# A nanobody against the bacterial nucleoid-associated protein CBD38_00230

Target sequence: MADLKNIMAAAQRMQEGIKEAQDKLKQQRVDINVGANAVKLTMQGDYKIENLEIDASARQHPDLTKMIISAVNQGIEKVTDNQKKQILELAKDINMDDVTGGEDSSE

Starting nanobody, numbered sequentially rather than by an antibody scheme: QVQLVESGGGLVQSGDSLRLSCTASGRLSSSLLAGWYRQAPGKRRELVADIRDDDSPNYADSVKGRFTISRDNTKDTVYLQMNSLKPEDTAVYYCNAFYFGSAKEYWGKGTQVTVSS

Predicted complex (target, then binder):
Amino acid sequence: MADLKNIMAAAQRMQEGIKEAQDKLKQQRVDINVGANAVKLTMQGDYKIENLEIDASARQHPDLTKMIISAVNQGIEKVTDNQKKQILELAKDINMDDVTGGEDSSE
Amino acid sequence: QVQLVESGGGLVQSGDSLRLSCTASGRLSSSLLAGWYRQAPGKRRELVADIRDDDSPNYADSVKGRFTISRDNTKDTVYLQMNSLKPEDTAVYYCNAFYFGSAKEYWGKGTQVTVSS
């Protein structure tokens, strides 16, 4: 009985923590720069591209399209890595609370 | 991680030639673009020349006809032959390698080129 309640409480706290982390990540931004500001891109934590700037000096570069693709893929990788790190840290914190804080101490 | 090391910079007079070299610690033949940027004091870093994986060169208008880019994939090295140097070519020259498949870009620490009148 007590062990089941602690497990269910831990699951609920984990769900709430994950939602809060996801909400915070959607507010975060990453900036990507390719070719010394030839392509600048800002991606939000939900993968939406907020801004894409192409410097005038780069507009005639034969491989401009590949530079843009690379900037997008770099952004996706960074946002994905941030999400993984945030969720893993929250999962560790919630699990540690359950192991140590199962008593009345609320540690 | 690819490290890029430049060499060949120095102080020369107007009209002189210099050859810059950049050696990569990784396989340069896997890069889409390898090349050179430069930054003069108070100016933005700008592309000078790059060379594609099919050996097609691309030059800034300001250096066409004077500079030649080439590479030797057996030595993982890209070269910039700079002829008819002018005082406006004075800058720190940076090696750059752009790997499209891995979406990675690497920069050297730069080498100073100073052209006196």

Every structure and binding effect described here was a computational prediction, not a measurement.

## The target's V34 and the surface from H61 to S70

The first candidate, F100E in the binder's CDR3, was predicted to bind far less potently than the starting design. F100 had rested against the target's K66 and I69. Glutamate might seem a natural partner for lysine, but the variant could not be docked reliably, suggesting that the ring's nonpolar surface mattered more.

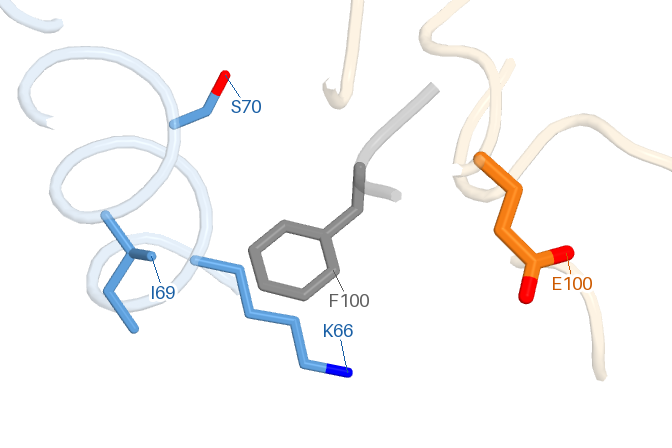
F100E laid onto the earlier pose near target K66, I69 and S70, with the old side chain gray, the new one orange and target residues blue. Dashes in these pictures mark polar contacts in a single prediction; the description keeps to bonds found in a majority of the models.

F98S, also in CDR3, greatly destabilized the modelled complex. F98 had lain against target V34, M67 and S70, and with serine no dependable binding mode emerged. A small polar side chain probably left that largely hydrophobic patch uncovered.

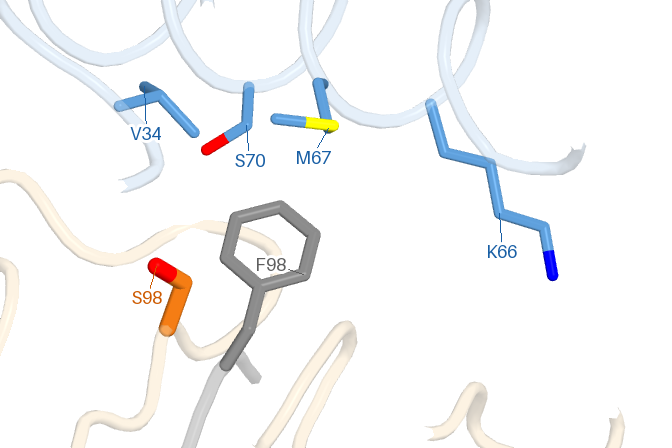
F98S with target V34, K66, M67 and S70.

According to the model, L33T in CDR1 sharply decreased binding. The leucine had touched target H61 and D63, while the threonine variant had no trustworthy placement. Threonine is shorter and branches close to the backbone, so it may not have bridged those residues.

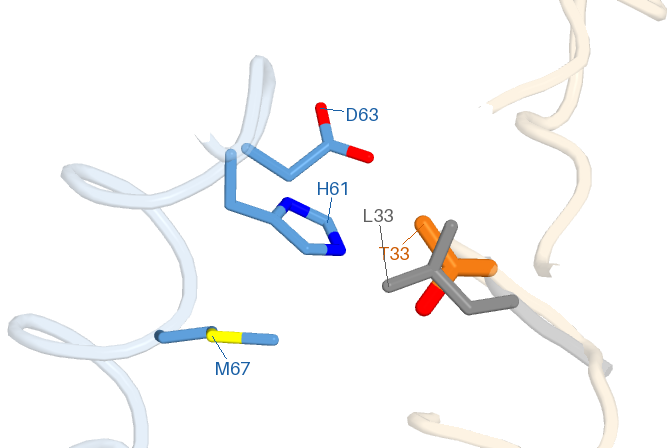
L33T with target H61, D63 and M67.

With R52I in CDR2, predicted binding worsened greatly. R52 had leaned against target D63 and formed a salt bridge with it, despite the like charge of target K66 nearby. The variant's position was uncertain, but the salt bridge was apparently worth more than any relief from repulsion.

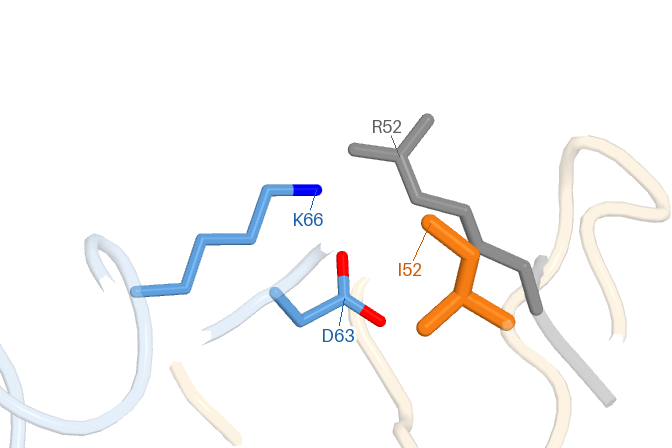
R52I with target D63 and K66.

## The target's strand end at V34 and G35

The predicted grip of the CDR3 variant E105A loosened dramatically. E105 had lain against target V34 and hydrogen-bonded to the backbone of G35. A methyl side chain cannot make such a bond, which may be why no convincing complex formed.

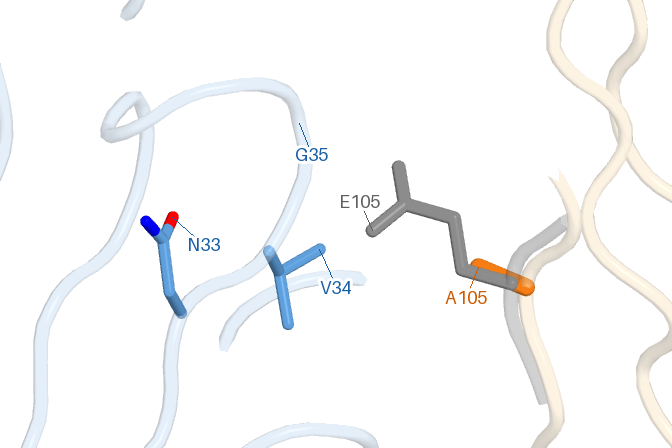
E105A laid onto the earlier pose near target N33, V34 and G35.

E105G likewise made the nanobody a far weaker predicted binder, again without a reliable docking. Glycine removes the side chain and adds flexibility. Together, these substitutions suggested that glutamate's reach and polar tip both suited the site, without separating their contributions.

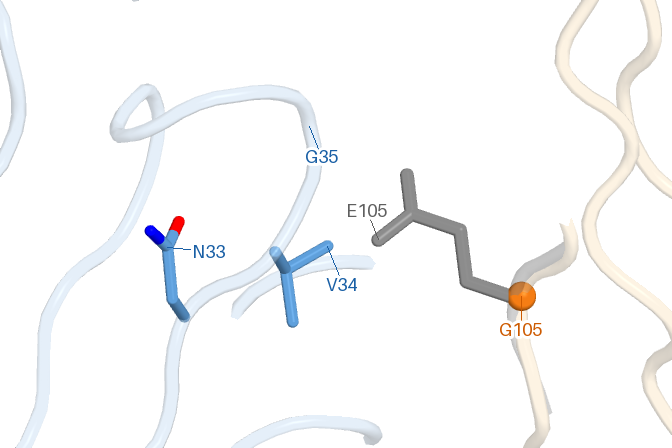
E105G laid onto the earlier pose near target N33, V34 and G35.

## The target's H61 loop and the adjoining helix

L33F severely destabilized the computed complex. Where leucine had fitted against target H61 and D63, phenylalanine left the binder without a well-defined position. Since threonine had also fared badly, the site seemed to select for shape, with no simple preference for larger or smaller residues.

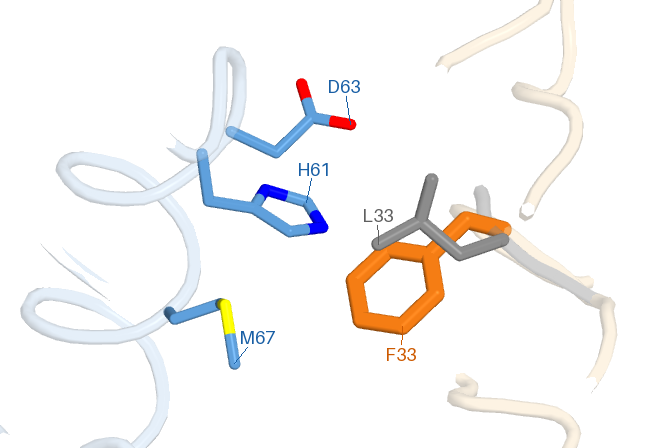
L33F with target H61, D63 and M67.

In the model, A103S in CDR3 increased binding, and this candidate became the best design so far. A103 had made only a backbone hydrogen bond to target Q74. Serine kept it and also settled against target S70, so a small polar addition seemed to suit this polar stretch of helix.

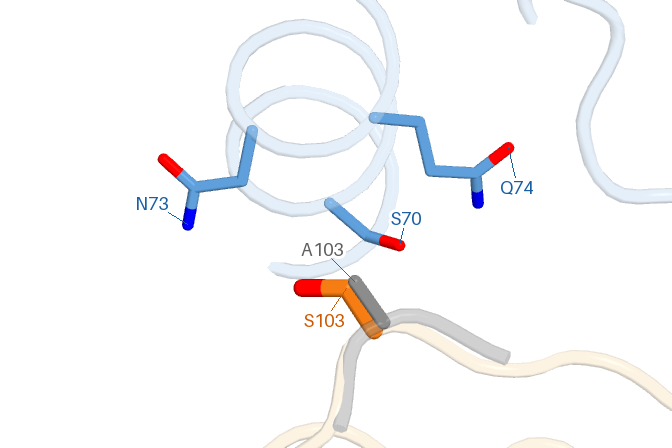
A103S with target S70, N73 and Q74.

Added to that design, D54E in CDR2 worsened predicted binding. Neither residue made steady contact with the target, so any effect was presumably indirect. Binder N58 gained a hydrogen bond to target H61 and contact with P62, and binder F100 reached D63. Meanwhile, binder L32 lost target D63 and K66, and binder L33 lost D63. The weaker CDR1 contact may have outweighed the gains.

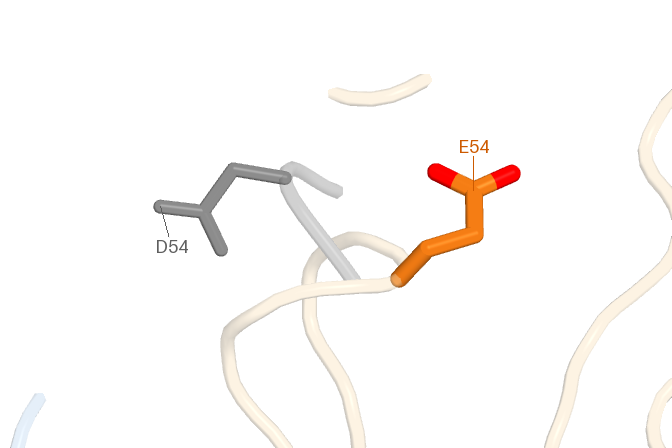
D54E with the old binder laid onto the new pose and no target residue close enough to be drawn.

With S31D in CDR1, the predicted grip tightened, and the substitution joined A103S in the best design so far. S31 had made no lasting contact, whereas aspartate formed a salt bridge with target K66. Binder F100 gave up target I69 and gained D63 and M67, binder S103 added a hydrogen bond to N73, and binder L32 lost D63 and K66. The new charge pair was the likeliest cause, though the rearrangement may have helped. Unlike F100E, this substitution offered the lysine an acid without sacrificing a ring.

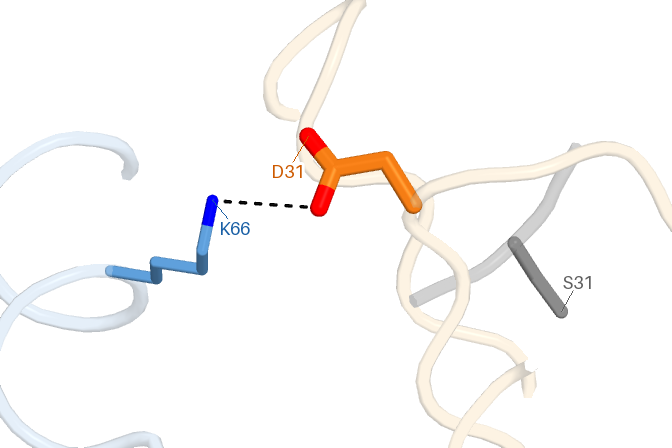
S31D near target K66, with the old binder laid onto the new pose.

N58F in CDR2 rendered the binder less potent in the prediction. Asparagine had only grazed target H61 and P62. Phenylalanine lay against both and Q60, and binder D50 also pressed closer to H61, but binder S103 lost its hydrogen bond to target N73. Extra contact at this loop may have come at the expense of the fit along the helix.

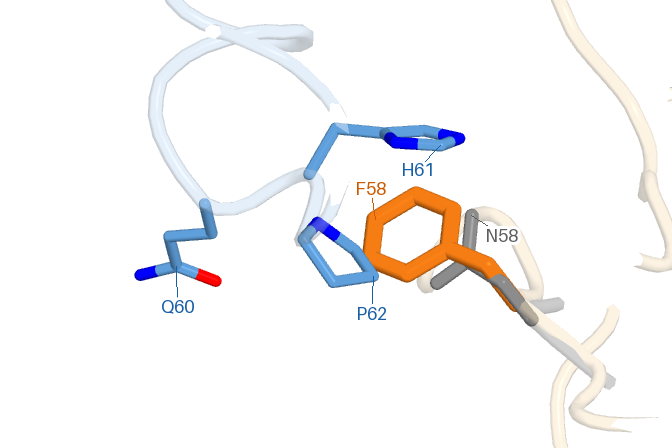
N58F with target Q60, H61 and P62.

## CDR3 against the target's helix

S103Q strongly destabilized the modelled complex. Glutamine kept serine's contact with target S70 and a hydrogen bond to N73, and also lay against N73, but the backbone bond to Q74 disappeared. Binder F100 lost target M67 and binder E105 lost V34, while binder D50 and W107 gained contact with H61 and G35, respectively. The longer side chain probably pushed CDR3 out of the seat that alanine and serine had allowed.

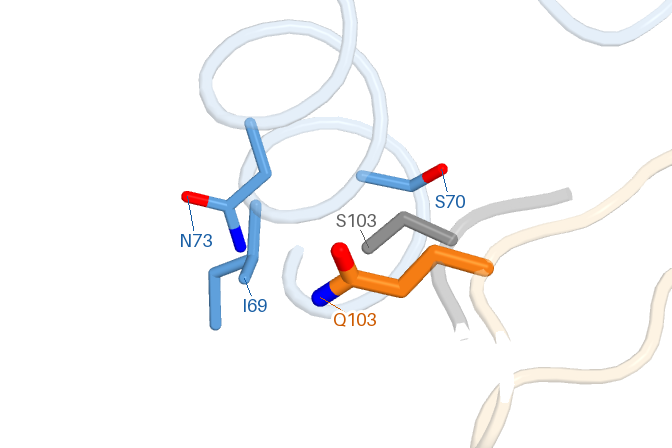
S103Q with target I69, S70 and N73.

Tried again on the design carrying A103S and S31D, F98S sharply decreased predicted binding. Phenylalanine's contacts with target V34, M67 and S70 once more gave way to an uncertain placement. The added polar interactions apparently could not compensate for an uncovered hydrophobic patch.

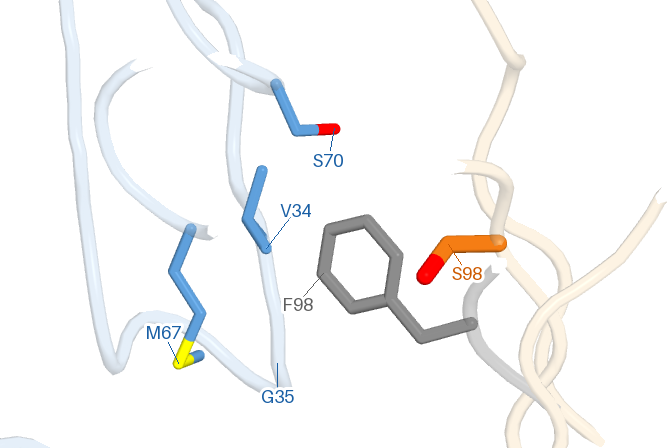
F98S with target V34, G35, M67 and S70.

With F98M, predicted binding improved, and the substitution was carried into the best design so far. Methionine retained target V34 and M67 but let go of S70, while binder N58 gained a hydrogen bond to target H61. The position therefore seemed to need hydrophobic bulk, though not necessarily a ring. Methionine's flexibility may have let the rest of the interface settle more comfortably.

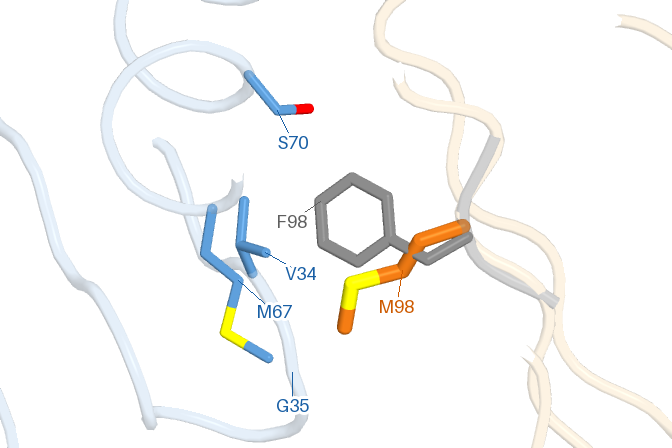
F98M with target V34, G35, M67 and S70.

## Around the target's D63 and K66

The computed grip of the D31W variant loosened drastically. Tryptophan removed the charge that had paired with target K66, and no credible complex was found. Because the original serine had been tolerated without that salt bridge, the bulky indole was probably a problem in itself.

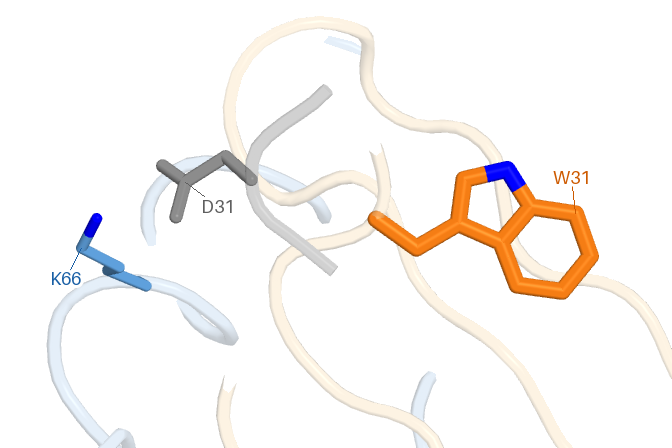
D31W laid onto the earlier pose near target K66.

L33F, repeated on the best design so far, again gave a far less potent predicted binder. Leucine had still been touching target H61 and D63, and the variant could not be placed with confidence. The substitutions elsewhere had apparently made no room for a ring.

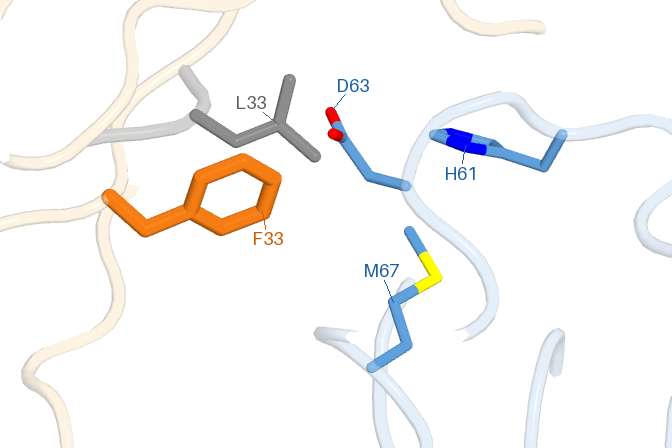
L33F with target H61, D63 and M67.

R52S destabilized the modelled complex. Serine only brushed target D63, losing arginine's close contact and salt bridge. It also removed the positive charge near target K66, but as with isoleucine, that did not seem to repay the loss.

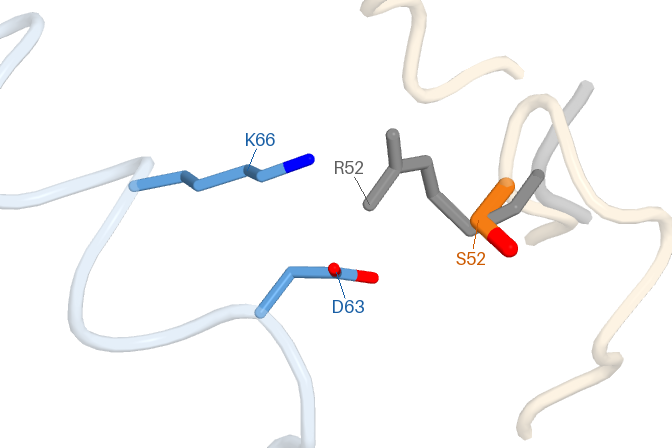
R52S with target D63 and K66.

According to the model, L33I decreased binding. Isoleucine kept target D63 but lost H61, and binder F100 also lost its contact with D63. Leucine and isoleucine are isomers, so this pointed to shape: like threonine, isoleucine branches near the backbone and may have reached H61 less well.

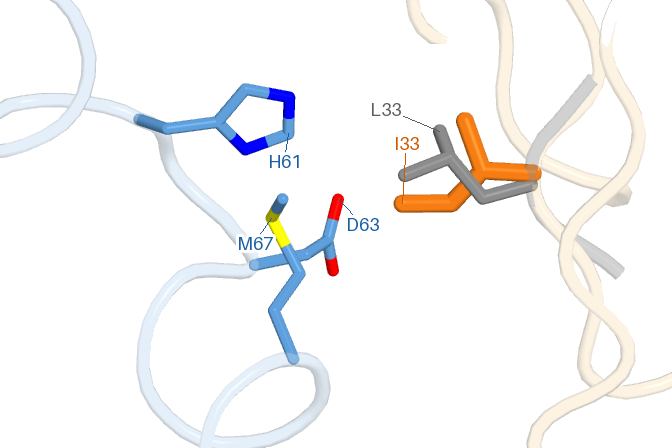
L33I with target H61, D63 and M67.

When F100E was applied to the best design so far, predicted binding worsened greatly. Phenylalanine had covered target D63, K66 and M67, whereas glutamate touched only K66, without a salt bridge. Binder D31 lost its own salt bridge to that lysine. Binder S103 moved against target N73 but lost S70 and the backbone bond to Q74. The ring seemed to support the seating of both CDR1 and CDR3.

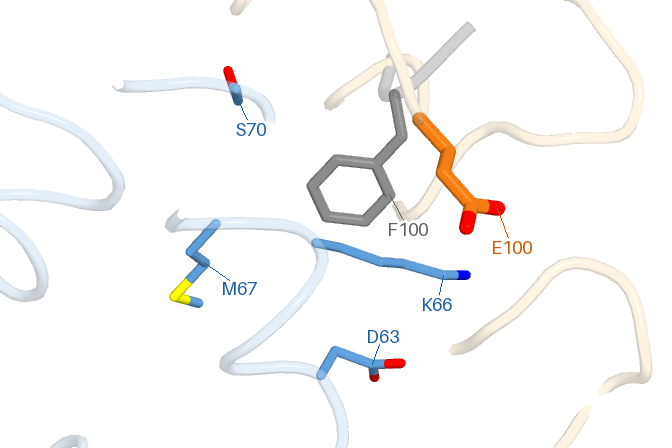
F100E with target D63, K66, M67 and S70.

## The complex as a whole

The best design overall carried S31D, F98M and A103S. It was predicted to bind far better than the starting nanobody, with a confidently modelled interface.

Final sequence: QVQLVESGGGLVQSGDSLRLSCTASGRLSSDLLAGWYRQAPGKRRELVADIRDDDSPNYADSVKGRFTISRDNTKDTVYLQMNSLKPEDTAVYYCNAMYFGSSKEYWGKGTQVTVSS

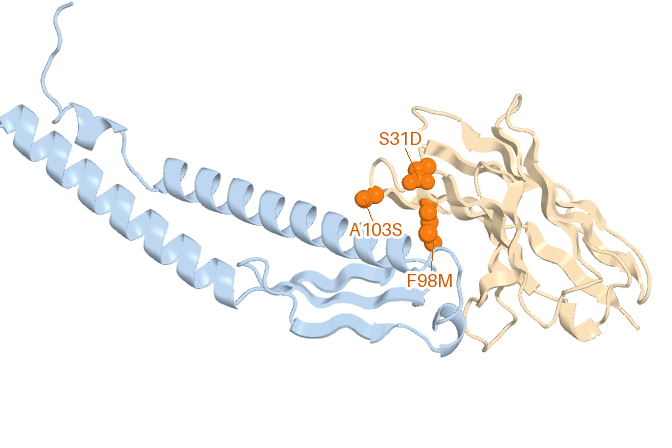
The whole final complex, with the target pale blue, the binder pale orange and side chains differing from the start as orange spheres.

The predictions favored a hydrophobic center in CDR3, with methionine at binder position 98 against target V34 and M67, and phenylalanine at 100 across D63, K66 and M67. Around it, they favored complementary charges: binder D31 for target K66, and binder R52 for target D63. Binder position 33 did best with leucine, spanning target H61 and D63. Position 103 suited a small polar serine beside target S70, N73 and Q74, and position 105 a glutamate reaching V34 and the G35 backbone.

Other contacts completed the modelled interface. Binder D50 and N58 hydrogen-bonded to target H61, binder R44 and K104 formed salt bridges with target D55 and E77, respectively, and framework Y37, R45 and W107 lay against the target's G35–A36 loop. Of these binder residues, only N58 was varied, so the importance of the others remained untested.

The predictions disfavored serine or glutamate in the hydrophobic center, removal of the R52 charge, truncation of E105, and reshaping of L33. They also disfavored larger side chains at binder positions 31, 54, 58 and 103, where added bulk or length tended to cost interactions the best designs already had.